# A nanobody against a bacterial CinA C-terminal domain

The surface our binder covers is mostly helical, bordered by loops and a short stretch of strand. Leucines and small residues make up much of it, with polar and charged side chains among them. It belongs to a bacterial CinA C-terminal domain-containing protein, and the binder is a 116-residue nanobody.

Target sequence: MEASLLEERARRVLEACRRSGERLALVEASTGGLVCASLTDLAGASAVVERGFVPYSNEAKTEQLGVPVELMVAHGAVSEQVALALALGALARSQATLALAETGIAGPSGGSEAKPVGLVYLAVTRRDGTHVTERHVFTGDRKAIRRAAAARGLELVLTVLERR

Starting nanobody: QVQLVESGGGLVQPRGSLRLSCAASGFTSSIYLISWYRQAPGKEREMVSTIYFLFDLTNYSDSVKGRFTISRDNAKNTVYLHMNSLKPEDTAVYYCNALAYNGNPWGQGTQVTVSS

Computed backbone of the complex, before any changes:
């Protein structure tokens, strides 16, 4: 049986970070620690994974990552603005050089017309000021959405690392 | 949209001091952080210092730690780089950069020259 997409991408992220000397912090809301677990399931992860945050509540996003309450009131917790603030908060509150943040709606409830179930925002930031964000609406059930978000988050990290 | 203007560069003797200013205008409430970078002739642009607006935290490269201090004045929307104990290797064009929700602008740069 071939390794899952999530396992394959986790392996590639660890290799790329090791080669470049990057230390990675993770912020996981709807993925609940799945990204961190996928990386730490592999040997050698301790040289790369600096820490993980699982700010599952909005209060935790403020307390752990410093996201202003006003930002979440204005845009919602599942938004590009909050995803970017979470990633920047992870850099500010860690020794990492690179951060991946996720916030989304895994379902089956919690969606709306404007923000449907499967909506996930991803952000990757580096200490040098580099940043990217993505918006996705993943399909499937709760488990499928969380796995797709984790796999895409890892791929976004690879994209940022492959810029050099 | 955020615009940045640097000022305060000039010619200074070794062990001298300068204060650089990065004045922000436009949609400044969108700024997450401001960083100073520098680029010496023939070298790549490198990060010097960052001030995080969301967290009241600062960061410095090893080459300037203990000699440079970054600060801000929210009322003036201005970030300062206080440069002390200057060395010839600090000679460069200094740029400020903002990371904002809707942009990542650079200033035009200000020249700092430390005579040897």

All structures and outcomes here are predictions, with no affinity measurements behind them. Numbering runs sequentially along each chain and follows no antibody scheme. Each step makes its swaps on the best design so far, which we call the reference.

## Step 1: I31Y and A100T

We swap I31 in the binder's CDR1 loop for tyrosine and A100 in CDR3 for threonine. The starting design has no reliable placement on the target, so neither old residue has contacts to describe.

With I31Y and A100T on the binder, predicted affinity increases, and this variant becomes the reference. Neither new residue touches the target consistently, so contacts do not explain the gain. One or both may influence the shape of the loops.

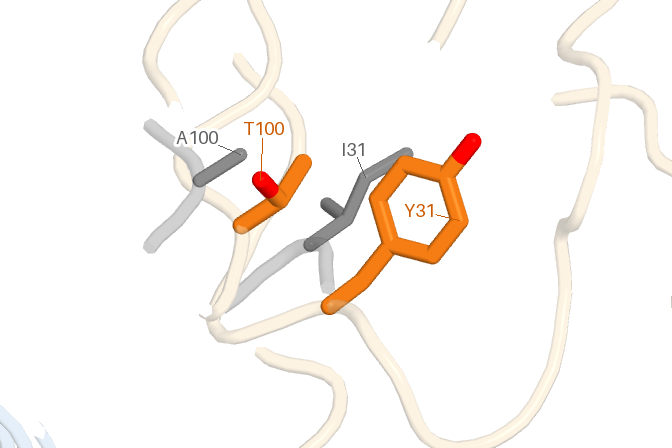
I31Y and A100T, with old side chains gray and new ones orange; target residues, blue in the close-ups, are too distant to appear here. Here and below, any dashes link polar atoms that lie close in one sampled model; the discussion ignores those that don't recur across predictions.

## Step 2: L54S and Y101L

The binder's L54, in CDR2, rests against target P68 and A85, while Y101, in CDR3, lies against target L71. They become serine and leucine.

The predicted outcome is a large loss of binding, and the reference stands. The variant has no dependable pose. Serine gives up nonpolar surface and leucine gives up a flat ring, and either loss could be responsible.

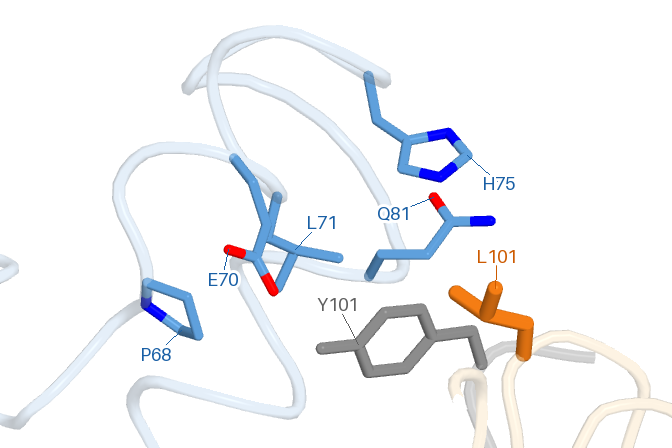
Y101L, overlaid on the earlier pose, near target P68, L71 and Q81.

## Step 3: T50S

T50, in the binder's CDR2, has no consistent contact with the target. Serine keeps its hydroxyl and removes a methyl group.

As I read the prediction, T50S is a large loss for binding, so we keep threonine. The binder can no longer be placed with confidence, which the contacts do not explain. Threonine's branched side chain favors strand conformations, so it may support the binder's own structure.

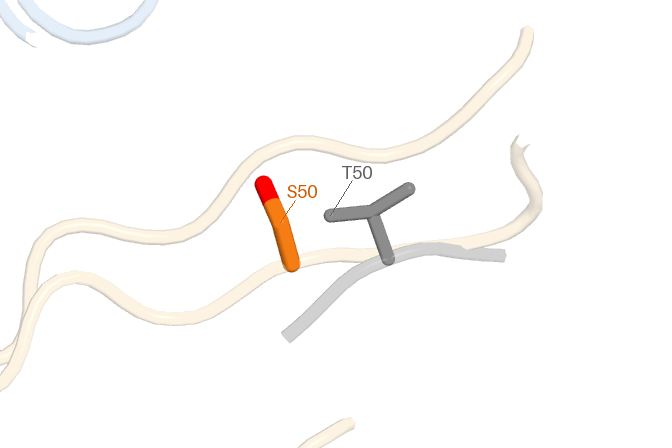
T50S, with no target residue near enough to draw.

## Step 4: L99P and Y101F

In the binder's CDR3, L99 sits against target L84 and H131, and Y101 against target L71. We introduce proline and phenylalanine, respectively.

The modelled interaction loses much of its strength against the reference, and both swaps are dropped. No reliable pose emerges. Proline restricts the backbone and removes its amide hydrogen, which could distort CDR3, but we cannot separate that from the loss of tyrosine's hydroxyl.

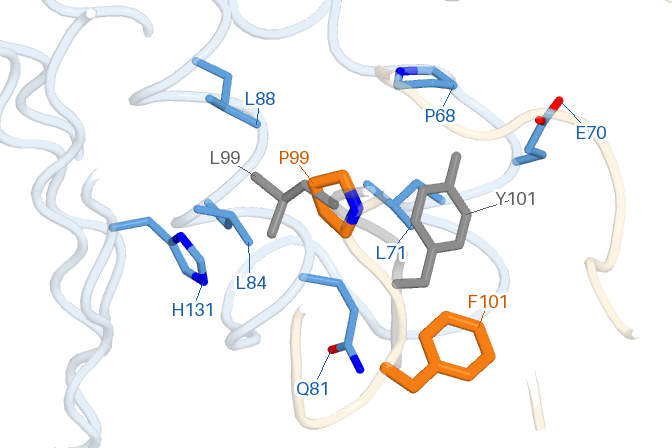
L99P and Y101F, overlaid on the earlier pose, near target L71, Q81, L84 and H131.

## Step 5: Y32L and N59Q

The binder's Y32, in CDR1, hydrogen-bonds to the backbone of target Q81 and nestles against Q81, L84, A85 and L88. N59, in CDR2, only grazes target R127. They become leucine and glutamine.

Predicted affinity falls sharply for this variant, leaving the reference unchanged. Its position on the target is uncertain. Leucine has neither tyrosine's ring nor its hydroxyl, making Y32L the likelier cause, though N59Q may contribute.

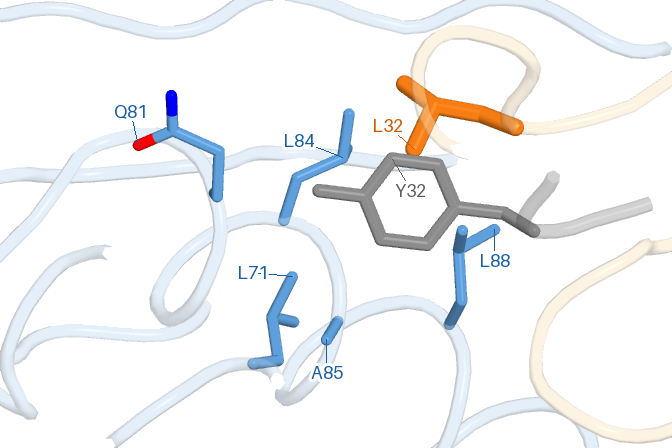
Y32L beside target Q81, L84, A85 and L88.

## Step 6: Y52I

Y52, in the binder's CDR2, just brushes target L88. We replace it with the smaller, branched isoleucine.

The outcome of Y52I is a gain in predicted binding, and it joins the reference. I52 now packs against L88. The binder's L33 trades target L88 for G129, and its T50 meets target D128, hydrogen-bonding to the backbone. A compact aliphatic side chain probably fits the leucine better and lets its neighbors settle toward the adjoining loop.

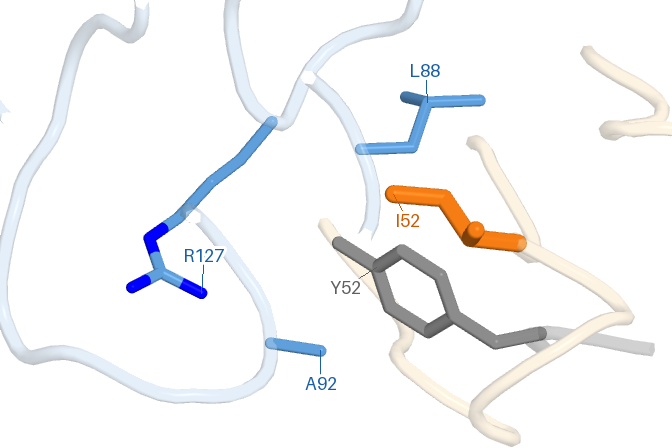
Y52I near target L88, A92 and R127.

## Step 7: L33M and F55E

The binder's L33, in CDR1, touches target G129, and F55, in CDR2, covers target L88, G89 and A92. They become methionine and glutamate.

The way I see it, this pair is a large gain for predicted binding, and both swaps enter the reference. M33 reaches target H131 as well as G129. E55 retains A92 and forms a salt bridge with target R93.

Nearby, the binder's L54 moves from target P68 to G66 and A92, L57 picks up target L91, and T50 loses its hydrogen bond to D128. Methionine's flexible reach and glutamate's charge pairing are both plausible benefits, and this step cannot divide the credit.

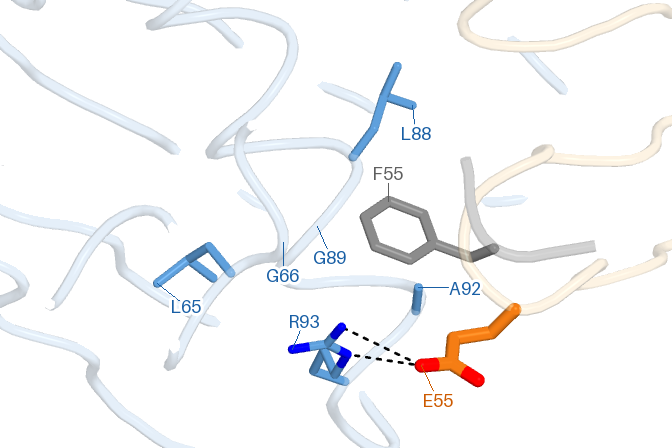
F55E among target L88, G89, A92 and R93.

## Step 8: I52Y and E55F

The binder's I52 now contacts target L88 and L91, while E55 touches A92 and pairs with R93. We restore the original tyrosine and phenylalanine, keeping M33.

The interaction is predicted to be far weaker than the reference's, so I52 and E55 stay. Y52 only skims L88, and F55 returns to L88, G89 and A92 without a salt bridge. The binder's L54 loses target G66 and A92, and L57 loses L91. Together, the rings seem to spoil the seating of CDR2, and M33 does not make up for them.

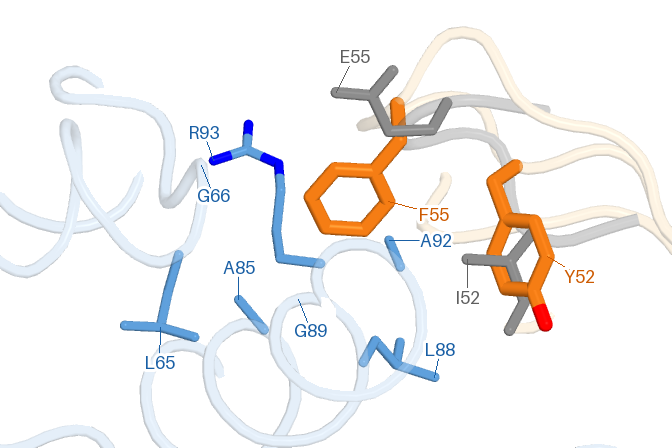
I52Y and E55F near target L88, G89, A92 and R93.

## Step 9: L54A

The binder's L54 fits against target G66 and A92. Alanine trims its side chain to a methyl group.

With L54A on the binder, computed affinity decreases, and we keep leucine. A54 makes only glancing contact with target L88, G89, A92 and R93. Glycine and alanine offer little side chain of their own, so the binder probably has to supply the bulk that fills this space.

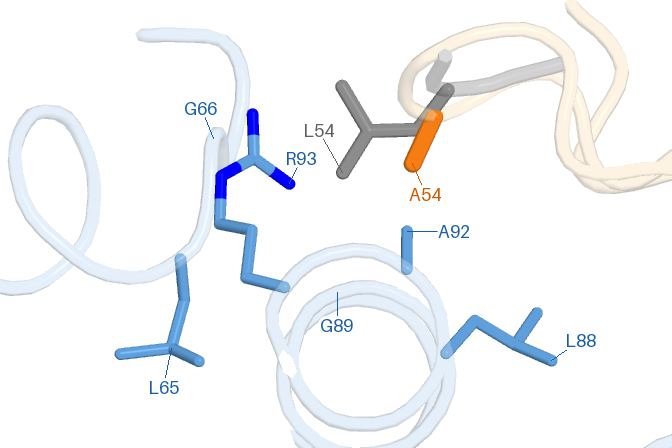
L54A near target G66, L88, G89, A92 and R93.

## Step 10: L99M and Y101N

The binder's L99 contacts target L84 and H131. Y101 leans on target L71 and uses its own backbone to hydrogen-bond with Q81. We swap them for methionine and asparagine.

The expected outcome is a large loss of binding, and neither swap is kept. The variant finds no trustworthy pose. Methionine remains nonpolar but changes shape, while the small, polar asparagine is a poor partner for L71. Either could loosen CDR3.

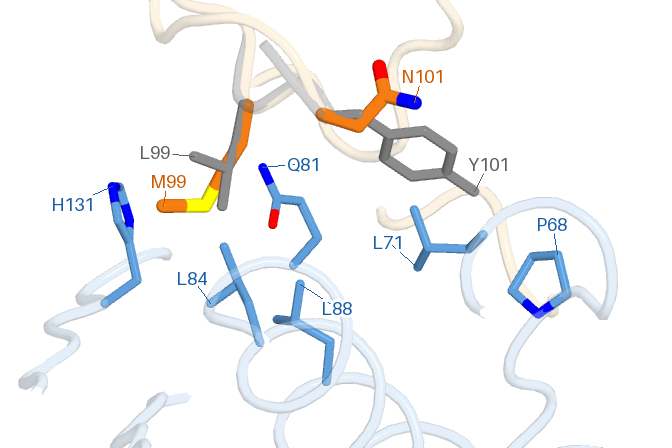
L99M and Y101N, overlaid on the earlier pose, near target L71, Q81, L84 and H131.

## Step 11: L99I and Y101R

The same binder residues, L99 against target L84 and H131 and Y101 against L71 and Q81, now become isoleucine and arginine.

I read this pair as a large loss for predicted binding, and the reference holds. Again the placement is unreliable. Isoleucine branches closer to the backbone than leucine, and arginine brings charge to a nonpolar contact. Shape at 99 and the tyrosine at 101 may both matter, but neither is tested alone.

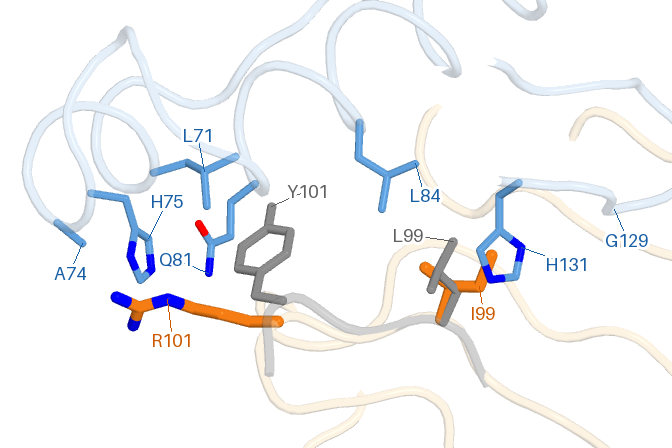
L99I and Y101R, overlaid on the earlier pose, near target L71, H75, Q81, L84 and H131.

## Step 12: E55V

The binder's E55 touches target A92 and pairs its charge with R93. Valine is shorter and uncharged.

The E55V variant's modelled interaction is much weaker than the reference's, so glutamate remains. V55 contacts L88 and A92, but the salt bridge is gone. The binder's L54 shifts from target G66 and A92 to A85, and N104 loses its hydrogen bond to target H131. This single swap shows that position 55 matters in its own right, probably because charge pairing helps fix the pose.

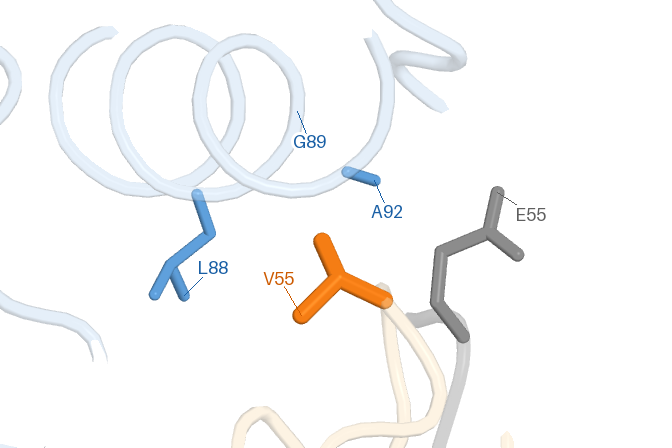
E55V, with the old binder overlaid on the new pose, near target L88, G89 and A92.

## Step 13: Y32F and N104H

The binder's Y32 hydrogen-bonds to the backbone of target Q81 and lies against L84, A85 and L88. N104, in CDR3, hydrogen-bonds to target H131. They become phenylalanine and histidine.

Predicted affinity drops steeply with these swaps, and both are discarded. F32 keeps the nonpolar contacts and adds target L71, but loses the hydrogen bond. H104 both bonds to and presses against H131, which the binder's M33 no longer reaches.

New contacts, from binder L57 to target A92 and from Y101 to target H75 and Q81, do not compensate. The missing hydroxyl or crowding at H131 could be the cause.

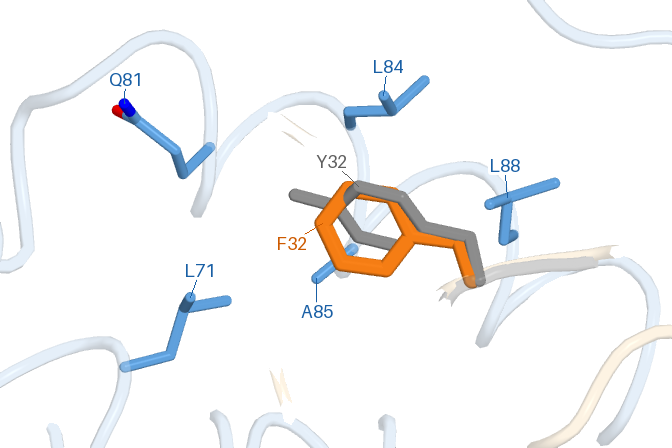
Y32F beside target L71, Q81, L84, A85 and L88.

## Step 14: E55F and N104Q

We replace the binder's E55, which meets target A92 and R93, with phenylalanine. N104, hydrogen-bonded to target H131, lengthens to glutamine.

The computed outcome is a large loss of binding, and the reference is retained. F55 spreads over target L65, G66, G89 and A92 with no salt bridge, and Q104 hardly reaches H131. The binder's M33 turns from target H131 to L88, and L54 from G66 and A92 to P68. As with valine at 55, nonpolar contact seems a poor substitute for charge pairing, although N104Q may share the blame.

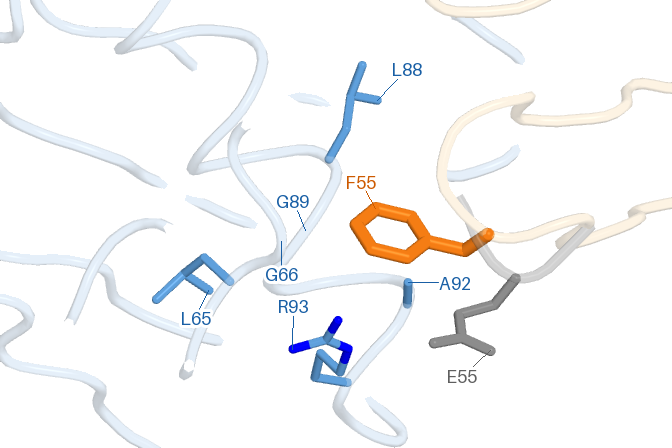
E55F among target L65, G66, G89, A92 and R93.

## Step 15: S29N and L99Y

S29, in the binder's CDR1, has no lasting target contact, while L99 rests against target L84 and H131. They become asparagine and tyrosine.

To my eye, the prediction is a large loss for binding, and the reference is unchanged. No convincing pose is found. Tyrosine may be too large for the space leucine occupies, though an effect of S29N on CDR1 remains possible.

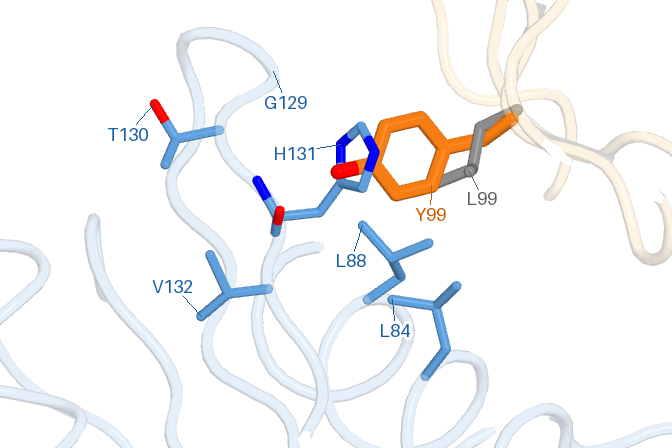
L99Y, overlaid on the earlier pose, near target L84, L88, G129 and H131.

## The resulting design

The overall best design comes from step 7 and carries I31Y, L33M, Y52I, F55E and A100T. It is predicted to bind far better than the start, with a confidently modelled interface.

Final nanobody: QVQLVESGGGLVQPRGSLRLSCAASGFTSSYYMISWYRQAPGKEREMVSTIIFLEDLTNYSDSVKGRFTISRDNAKNTVYLHMNSLKPEDTAVYYCNALTYNGNPWGQGTQVTVSS

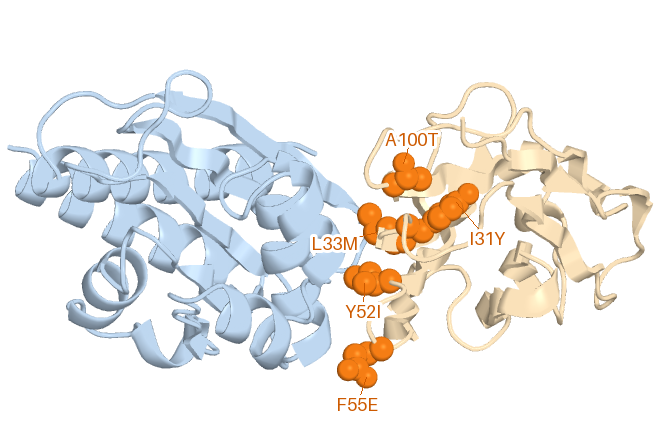
The final complex, with the target pale blue, the binder pale orange and side chains that differ from the start shown as orange spheres.

## What this target wants

The predictions favor fitted nonpolar side chains over the target's helical face. In CDR2, that means a compact I52 against target L88 and L91, and enough bulk at L54 to reach G66 and A92. Beside them, they favor an acidic E55 to pair with target R93.

The favored design also places binder Y32 over target L84, A85 and L88, with a hydrogen bond to the Q81 backbone. L99 covers target L84 and H131, Y101 meets L71 and Q81, and M33 and N104 converge on H131. These positions are only ever changed in paired swaps, so their individual requirements are less certain.

Along the target's loop, binder T50 and N59 hydrogen-bond to the R127 backbone, L57 contacts L91 and R127, and framework M47 rests on D128.

The predictions argue against tyrosine at binder position 52, alanine at 54, nonpolar replacements for E55 and reshaping the L99 and Y101 pair. They also discourage trimming T50 to serine, a reminder that a residue can matter even when it shows no steady contact with the target.